# Designing a minibinder against an Anaeromyxobacter hydrogenase maturation protease

The target is a hydrogenase maturation protease from Anaeromyxobacter, possibly one domain of it, and the binder has 63 residues. All structures and binding outcomes here are computer predictions, and none has been measured.

Target sequence: MVRIAVVGLGNVLMGDDGFGPYVAHLLEAWYEWPDDVQVVELGTQGLDLTPYVRGVQALLVLSSIHRGGAPGTLHRLERAEILDRELPNREPSLRNSPYEPGVRNLVLTLQFTGGAPSDVWVLGAQPESIELNGGLSESVKPALSRAVSEVLGILKTAGVTPRERLPRPDVQPWWEIRQP

Starting design: MSRREEILESIEFLLEDAESILYRMERELAGKSEEVRRQFIEMFYRYYGKRFKALFELLEEVQ

Modelled complex:
């Protein structure tokens, strides 16, 4: 049974909105994961999450996060911030993640129906641009390695240490625009 | 709302999302090289194809 779900959310066709899927892609390429950990690239629709979240102990969501700071600044939201009932009503322009409402709603539903994770995190980078583009902006791309390190740190607290593939594979996601 | 109806709504949302992206591609890629445009078309097919396939598989599983 899957104990921990790591999910990348975002539209990879929309510039820095592809950050979450990009990190998930790197995690899958660079590491071998135990059978009780699932790392997946997902889209933006809420139903995509349910099969991956119900019954897991921990959920880590990777996405872009609009919290402030320079583009590429890495942000981490924890369960209390994600489930804050007042935040969406007080300052809608200060939403921390474009996918947070879907994550929040799913976790709340599972708390009512059963199978809600005990731990929830959202990790992501402040975007520079979410315009049509295959790949990350120059200001956001350096956050990829920091996000991978942060994910490994979080998962270590949950008793997971994946095996790094050596030599580390060279990675270019299929959605990244190639220029001569 | 039933599970089937939720899946159908997700498909409808995905269709609207795909149409929006196609419209943006038409406008925003006009000045790009033919190779860049071809890459975006391939990415569009791969991204939305995978998502539609997943939703249709879920639809097949419900009674």
């Amino acid at each position: 049974m899957v104990r921990i779900a790591v999910v990348g959310l975002g539209n990879v066709l929309m510039g820095d909105d592809g950050f979450g899927p990009y990190v998930a892609h790197l995690l899958e390429a660079w590491y071998e994961w135990p059978d009780d950990v699932q790392v997946v690239e997902l889209g933006t629709q809420g139903l995509d999450l349910t099969p991956y979240v119900r019954g897991v102990q921990a959920l880590l969501v990777l996405s872009s996060i609009h919290r402030g700071g320079a583009p590429g600044t890495l942000h981490r939201l924890e369960r209390a911030e994600i489930l804050d009932r007042e935040l969406p009503n007080r300052e809608p322009s200060l939403r921390n993640s474009p996918y947070e409402p879907g994550v929040r709603n799913l976790v709340l539903t599972l708390q009512f129906t059963g199978g809600a994770p005990s731990d929830v995190w959202v990790l992501g980078a402040q975007p520079e641009s979410i315009e049509l583009n295959g790949g990350l902006s120059e200001s956001v791309k350096p956050a990829l390695s920091r996000a991978v390190s942060e994910v490994l740190g979080i998962l270590k607290t949950a008793g997971v240490t994946p095996r790094e593939r050596l030599p580390r594979p060279d990675v270019q996601p299929w959605w990244e625009i190639r220029q001569p | 709302m039933s599970r089937r109806e939720e899946i159908l709504e997700s498909i409808e949302f995905l269709l609207e999302d795909a149409e929006s992206i196609l419209y943006r591609m038409e406008r925003e890629l006009a000045g790009k090289s033919e190779e860049v445009r071809r890459q975006f078309i391939e990415m569009f097919y791969r991204y939305y194809g995978k998502r539609f396939k997943a939703l249709f598989e879920l639809l097949e599983e419900v009674q």

The starting design lays two helices against target loops. On the first, Ile21 and Arg24 meet target Met14, while Met25, Glu28 and Leu29 gather around target Leu132. On the second, Gln39, Phe40, Met43 and Arg46 cover a largely hydrophobic patch that includes target Leu13, Trp174, Trp175 and Ile177. Further along, Tyr47 lies against target Asn11 and Val12, and Arg51 against target Gly43. Each step alters the working design, the best found up to that point, and is compared with it.

Step 1. M25I/F40D is predicted to bind worse, and the working design stays. Ile25 still touches target Leu132, but Asp40 trades the ring's contacts with target Leu132, Asn133 and Ile177 for a hydrogen bond to Asn133. The binder shifts, and its Leu29 and Gln39 lose their partners. A charge probably suits this greasy site poorly, though either change could contribute.

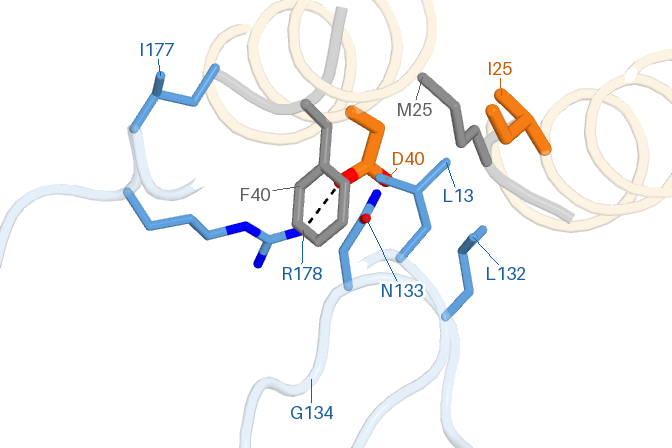
F40D and M25I near target Leu13, Leu132, Asn133 and Ile177, with old side chains gray, new ones orange and target residues blue. These views use one predicted model apiece and draw its polar contacts as dashes; the description keeps to bonds found in a majority of the models.

Step 2. With R46L/Y47D, predicted binding is weaker, and both changes are dropped. Arg46 had rested on target Trp174, and Tyr47 on target Asn11 and Val12. The variant cannot be placed reliably on the target, so its contacts are unknown. Replacing a ring with a small, charged group is a plausible but unconfirmed cause.

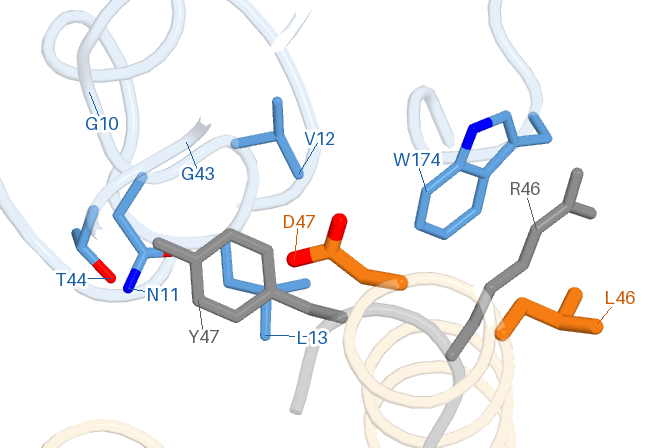
Y47D and R46L beside target Asn11, Val12 and Trp174.

Step 3. E9R leaves predicted binding essentially unchanged and is not kept. Neither side chain makes lasting contact with the target, which may be why reversing this charge on the first helix matters so little.

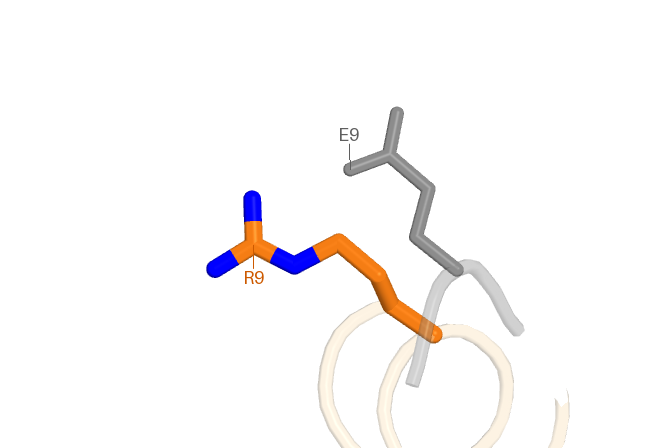
E9R, with no target residue close enough to be drawn.

Step 4. S10N/S20D is predicted to bind better and becomes the working design. Ser10 had no regular partner, whereas the longer Asn10 touches target Leu47 and hydrogen-bonds to its backbone. Position 20 stays clear of the target. Binder Lys50 and Arg51 also gain hydrogen bonds, to the target's Glu41 backbone and Thr44 respectively. Asn10 offers the more direct explanation, but it is not tested alone.

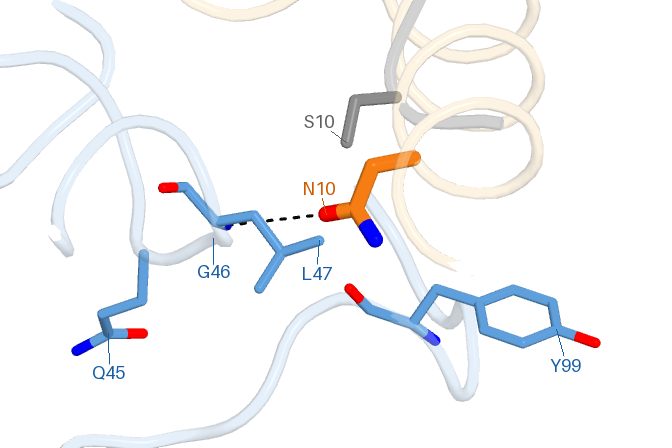
S10N near target Gln45, Gly46 and Leu47.

Step 5. Predicted binding is stronger with M43I/R51Q, and both changes carry forward. Ile43 gives up target Gly134 but keeps methionine's contacts with target Leu13, Trp174, Trp175 and Ile177. Gln51 retains the hydrogen bond to the target's Thr44 backbone, while losing arginine's other Thr44 contacts and its salt bridge to target Asp48. Binder Arg3 now pairs with Asp48 instead of lying near the like charge of target Arg54. Either the less flexible isoleucine or this rearrangement of charges could explain the gain.

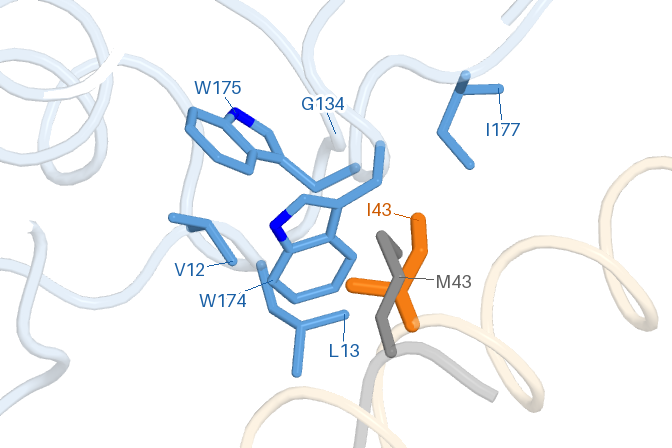
M43I among target Leu13, Trp174, Trp175 and Ile177.

Step 6. L29M/I43T weakens predicted binding and is set aside. Met29 loses leucine's contact with target Leu132. Thr43 still meets target Leu13, Trp174 and Trp175 but no longer reaches Ile177. Threonine is branched like isoleucine but smaller and polar, so it probably fills this hydrophobic site less well. The loss at position 29 may matter too.

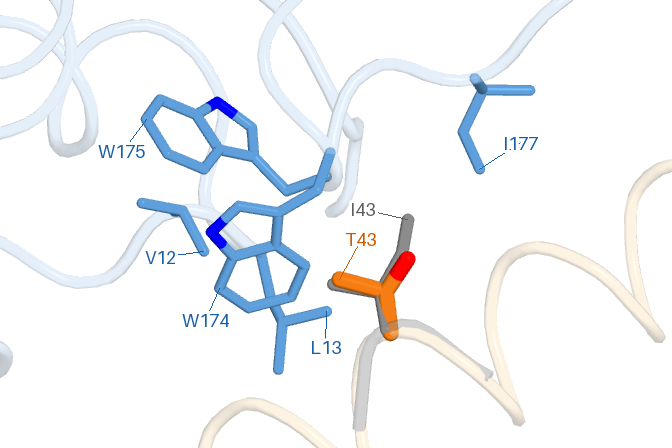
I43T with target Leu13, Trp174, Trp175 and Ile177.

Step 7. L14F/M25S is predicted to bind far worse, so neither change survives. Phe14 presses against target Thr44, which leucine only grazed, while the short Ser25 nearly loses target Leu132. Binder Phe13 picks up target Arg95, Asn96 and Ser97, but binder Arg24, Phe40 and Phe44 lose target Met14, Ile177 and Leu13 respectively. The new contacts seem a poor exchange for the established hydrophobic ones.

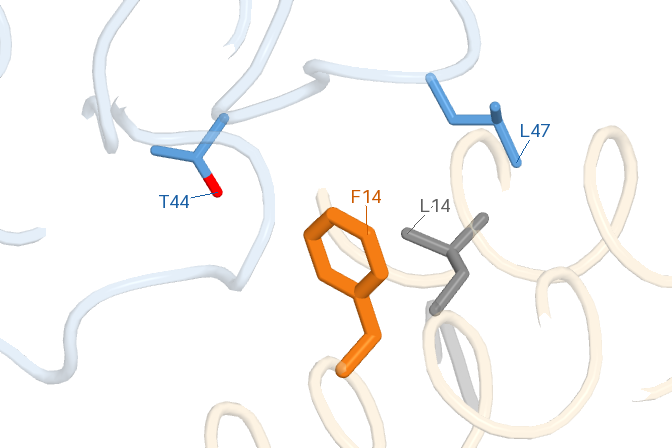
L14F beside target Thr44 and Leu47.

Step 8. Y47F gives stronger predicted binding and joins the working design. Tyrosine had hydrogen-bonded to the backbone of target Gly10 and Thr44. Phenylalanine forfeits those bonds, keeps target Asn11, Val12 and Gly43, and adds close contact with Thr44 and Trp174. The ring appears to settle better without its hydroxyl. A buried polar group must shed water, and its hydrogen bonds do not always repay that cost.

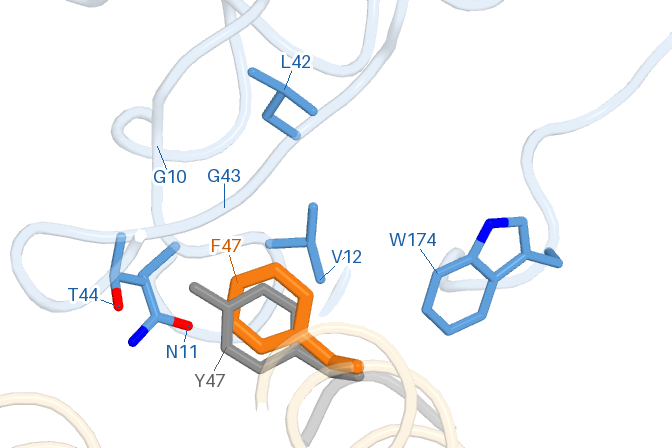
Y47F among target Gly10, Asn11, Val12, Gly43, Thr44 and Trp174.

Step 9. R3E is predicted to bind worse, and Arg3 stays. The arginine formed a salt bridge with target Asp48, whereas glutamate finds no lasting partner. Binder Leu58 also loses target Pro51. This single change suggests that a positive charge here helps secure the binder beside the acidic Asp48.

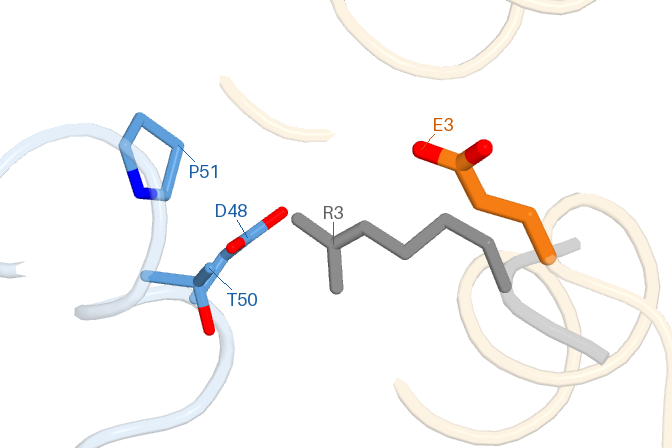
R3E near target Asp48, Thr50 and Pro51.

Step 10. Predicted binding is about the same with R4K/V36L, which is not adopted. Position 4 has no regular target partner with either side chain. Val36 only brushed target Gln179, while Leu36 reaches target Ile177, and binder Phe13 gains target Gln45. The added contacts bring no evident benefit.

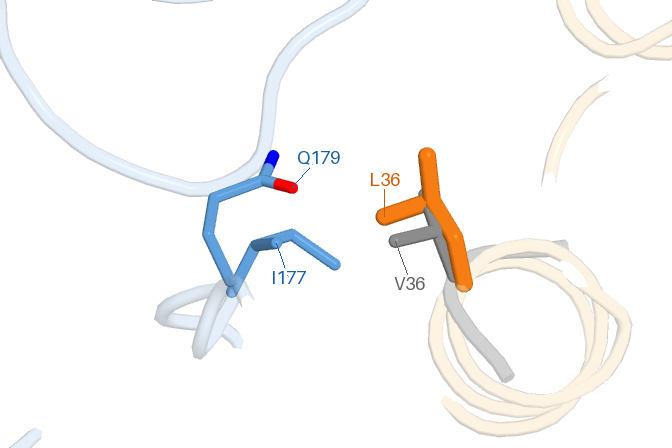
V36L near target Ile177 and Gln179.

Step 11. R46M/K50H makes predicted binding much weaker and is discarded. Met46 lies against target Trp174 as arginine did, His50 loses lysine's faint contact with target Glu41, and binder Arg24 leaves target Met14. These differences hardly explain so large a drop. Charge may be involved, since arginine can interact favorably with a tryptophan ring, and lysine with a nearby glutamate.

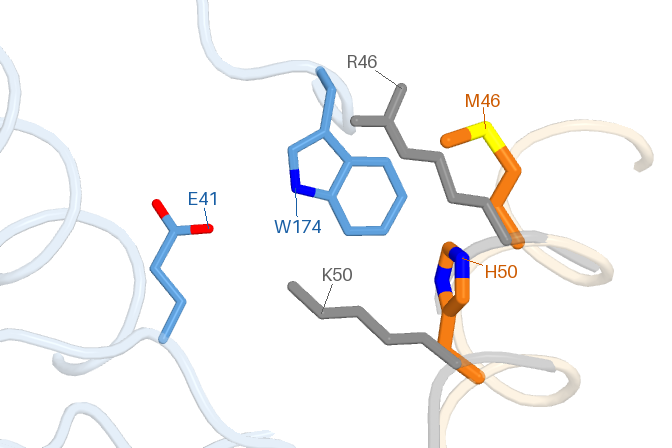
R46M and K50H with target Glu41 and Trp174.

Step 12. R3E/M25I is predicted to bind far worse, leaving the working design as it is. Glu3 exchanges the salt bridge to target Asp48 for one to target Arg54. Ile25 keeps target Leu132, but binder Arg24 loses target Met14. The drop exceeds that for R3E alone, which suggests that isoleucine adds a penalty in this setting despite keeping its contact.

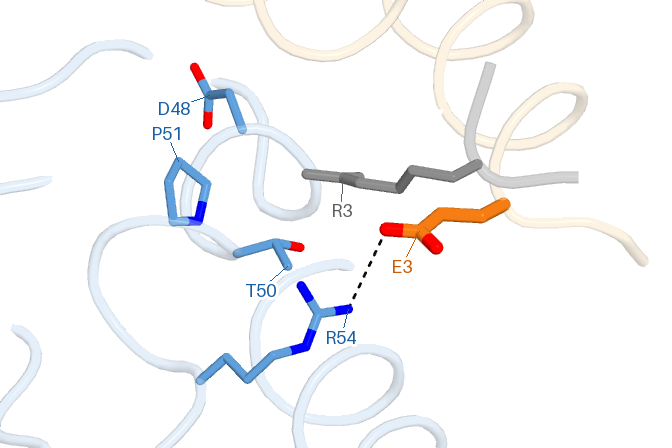
R3E near target Asp48, Pro51 and Arg54.

Step 13. R24K makes no real difference to predicted binding, so arginine is retained. Both side chains lie against target Met14. Each has a hydrocarbon stem and a positive tip, which presumably lets one stand in for the other.

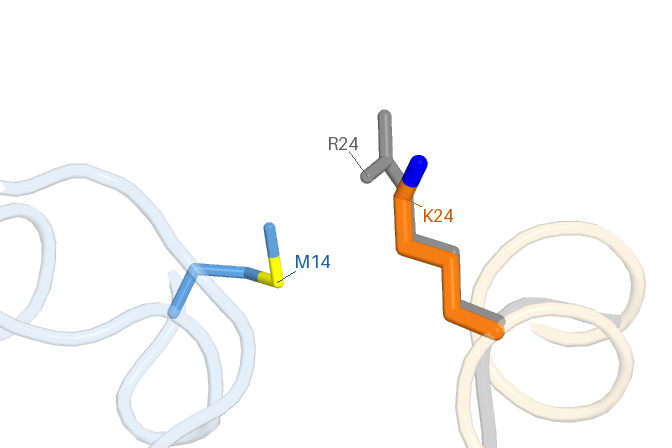
R24K beside target Met14.

Step 14. With D17L, predicted binding is weaker, and Asp17 remains. Aspartate lightly touched target Asn11 and Thr44, while leucine only skims target Arg95. Binder Arg24, Glu28 and Phe47 lose target Met14, Leu132 and Trp174 respectively. Leucine may sit poorly among these polar neighbors and unsettle the wider interface.

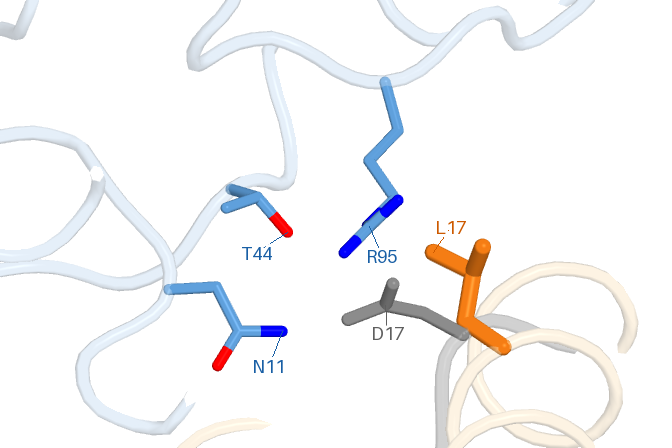
D17L near target Asn11, Thr44 and Arg95.

Step 15. R46S/F47Y is predicted to bind worse and is not carried forward. Ser46 still touches target Trp174, but without arginine's length or charge. Tyr47 restores the hydrogen bonds to target Gly10 and Thr44 and loses the ring's contact with Trp174. This agrees with the preference for phenylalanine in step 8, although serine may share the cost.

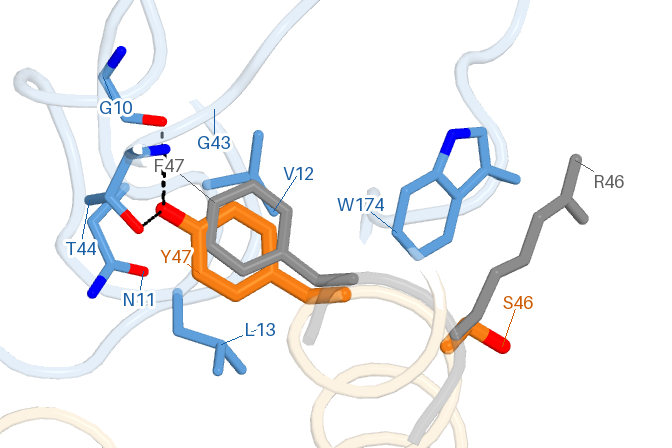
F47Y and R46S with target Gly10, Val12, Thr44 and Trp174.

Step 16. Predicted binding is far weaker with I21R/K50E, and the pair is dropped. Arg21 still meets target Met14 but brings a charge to a hydrophobic contact. Glu50 loses the light touch with target Glu41, which it may repel. Binder Arg24, Phe47 and Leu58 also lose target Met14, Trp174 and Asp48 respectively. The effects of the two changes cannot be separated.

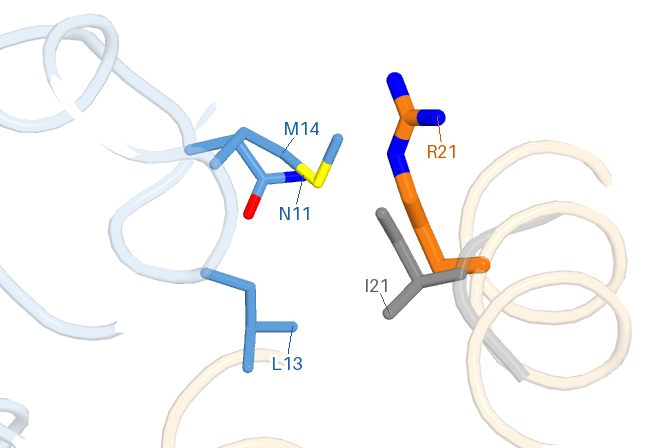
I21R beside target Asn11, Leu13 and Met14.

Step 17. F40V is predicted to bind worse, so Phe40 stays. Valine keeps target Asn133 and Ile177 but falls short of target Leu13 and Leu132. Since valine is also hydrophobic, the site seems to need the reach of a large side chain.

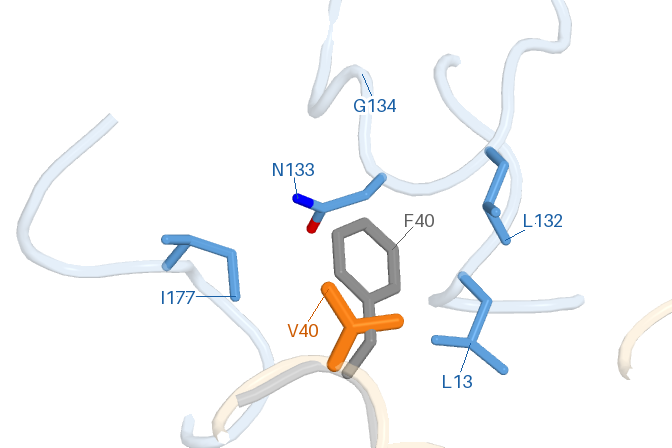
F40V among target Leu13, Leu132, Asn133 and Ile177.

The best design is the one from step 8, carrying S10N/S20D/M43I/Y47F/R51Q. It is predicted to bind far better than the starting design, and its interface is modelled with confidence.

Final design: MSRREEILENIEFLLEDAEDILYRMERELAGKSEEVRRQFIEIFYRFYGKQFKALFELLEEVQ

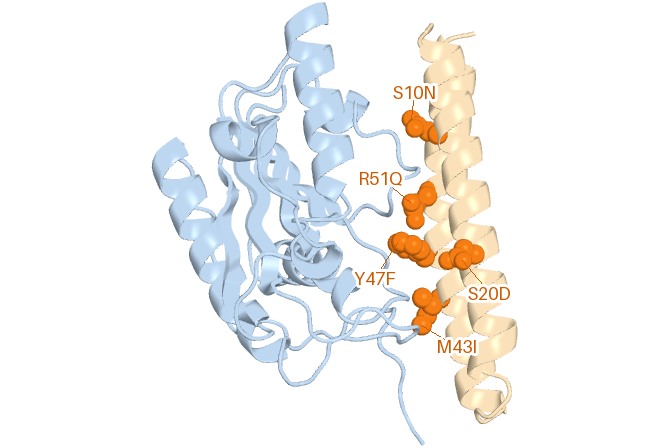
The final complex, with the target pale blue, the binder pale orange and side chains that differ from the start as orange spheres.

Against this target, the predictions favor a hydrophobic core on the binder's second helix. Position 40 suits a large ring spanning target Leu13, Leu132 and Ile177. Position 47 suits phenylalanine over tyrosine, between target Val12, Thr44 and Trp174. Isoleucine at 43 fits beside target Trp174 and Trp175, and Ile21, Met25 and Leu29 on the first helix cover target Met14 and Leu132, although the evidence for these positions comes from paired changes.

Around that core, the predictions favor a positive charge at binder position 3 for target Asp48, aspartate over leucine at 17, and either arginine or lysine at 24. The best design also hydrogen-bonds through Asn10 to target Asp48 and through Gln51 to the target's Thr44 backbone. Binder Arg46 and Lys50 are worth keeping, since every variant replacing either is predicted to bind worse, though neither is changed alone. The predictions argue against shrinking the core side chains, placing charges among them, or trading a well-seated ring for extra hydrogen bonds.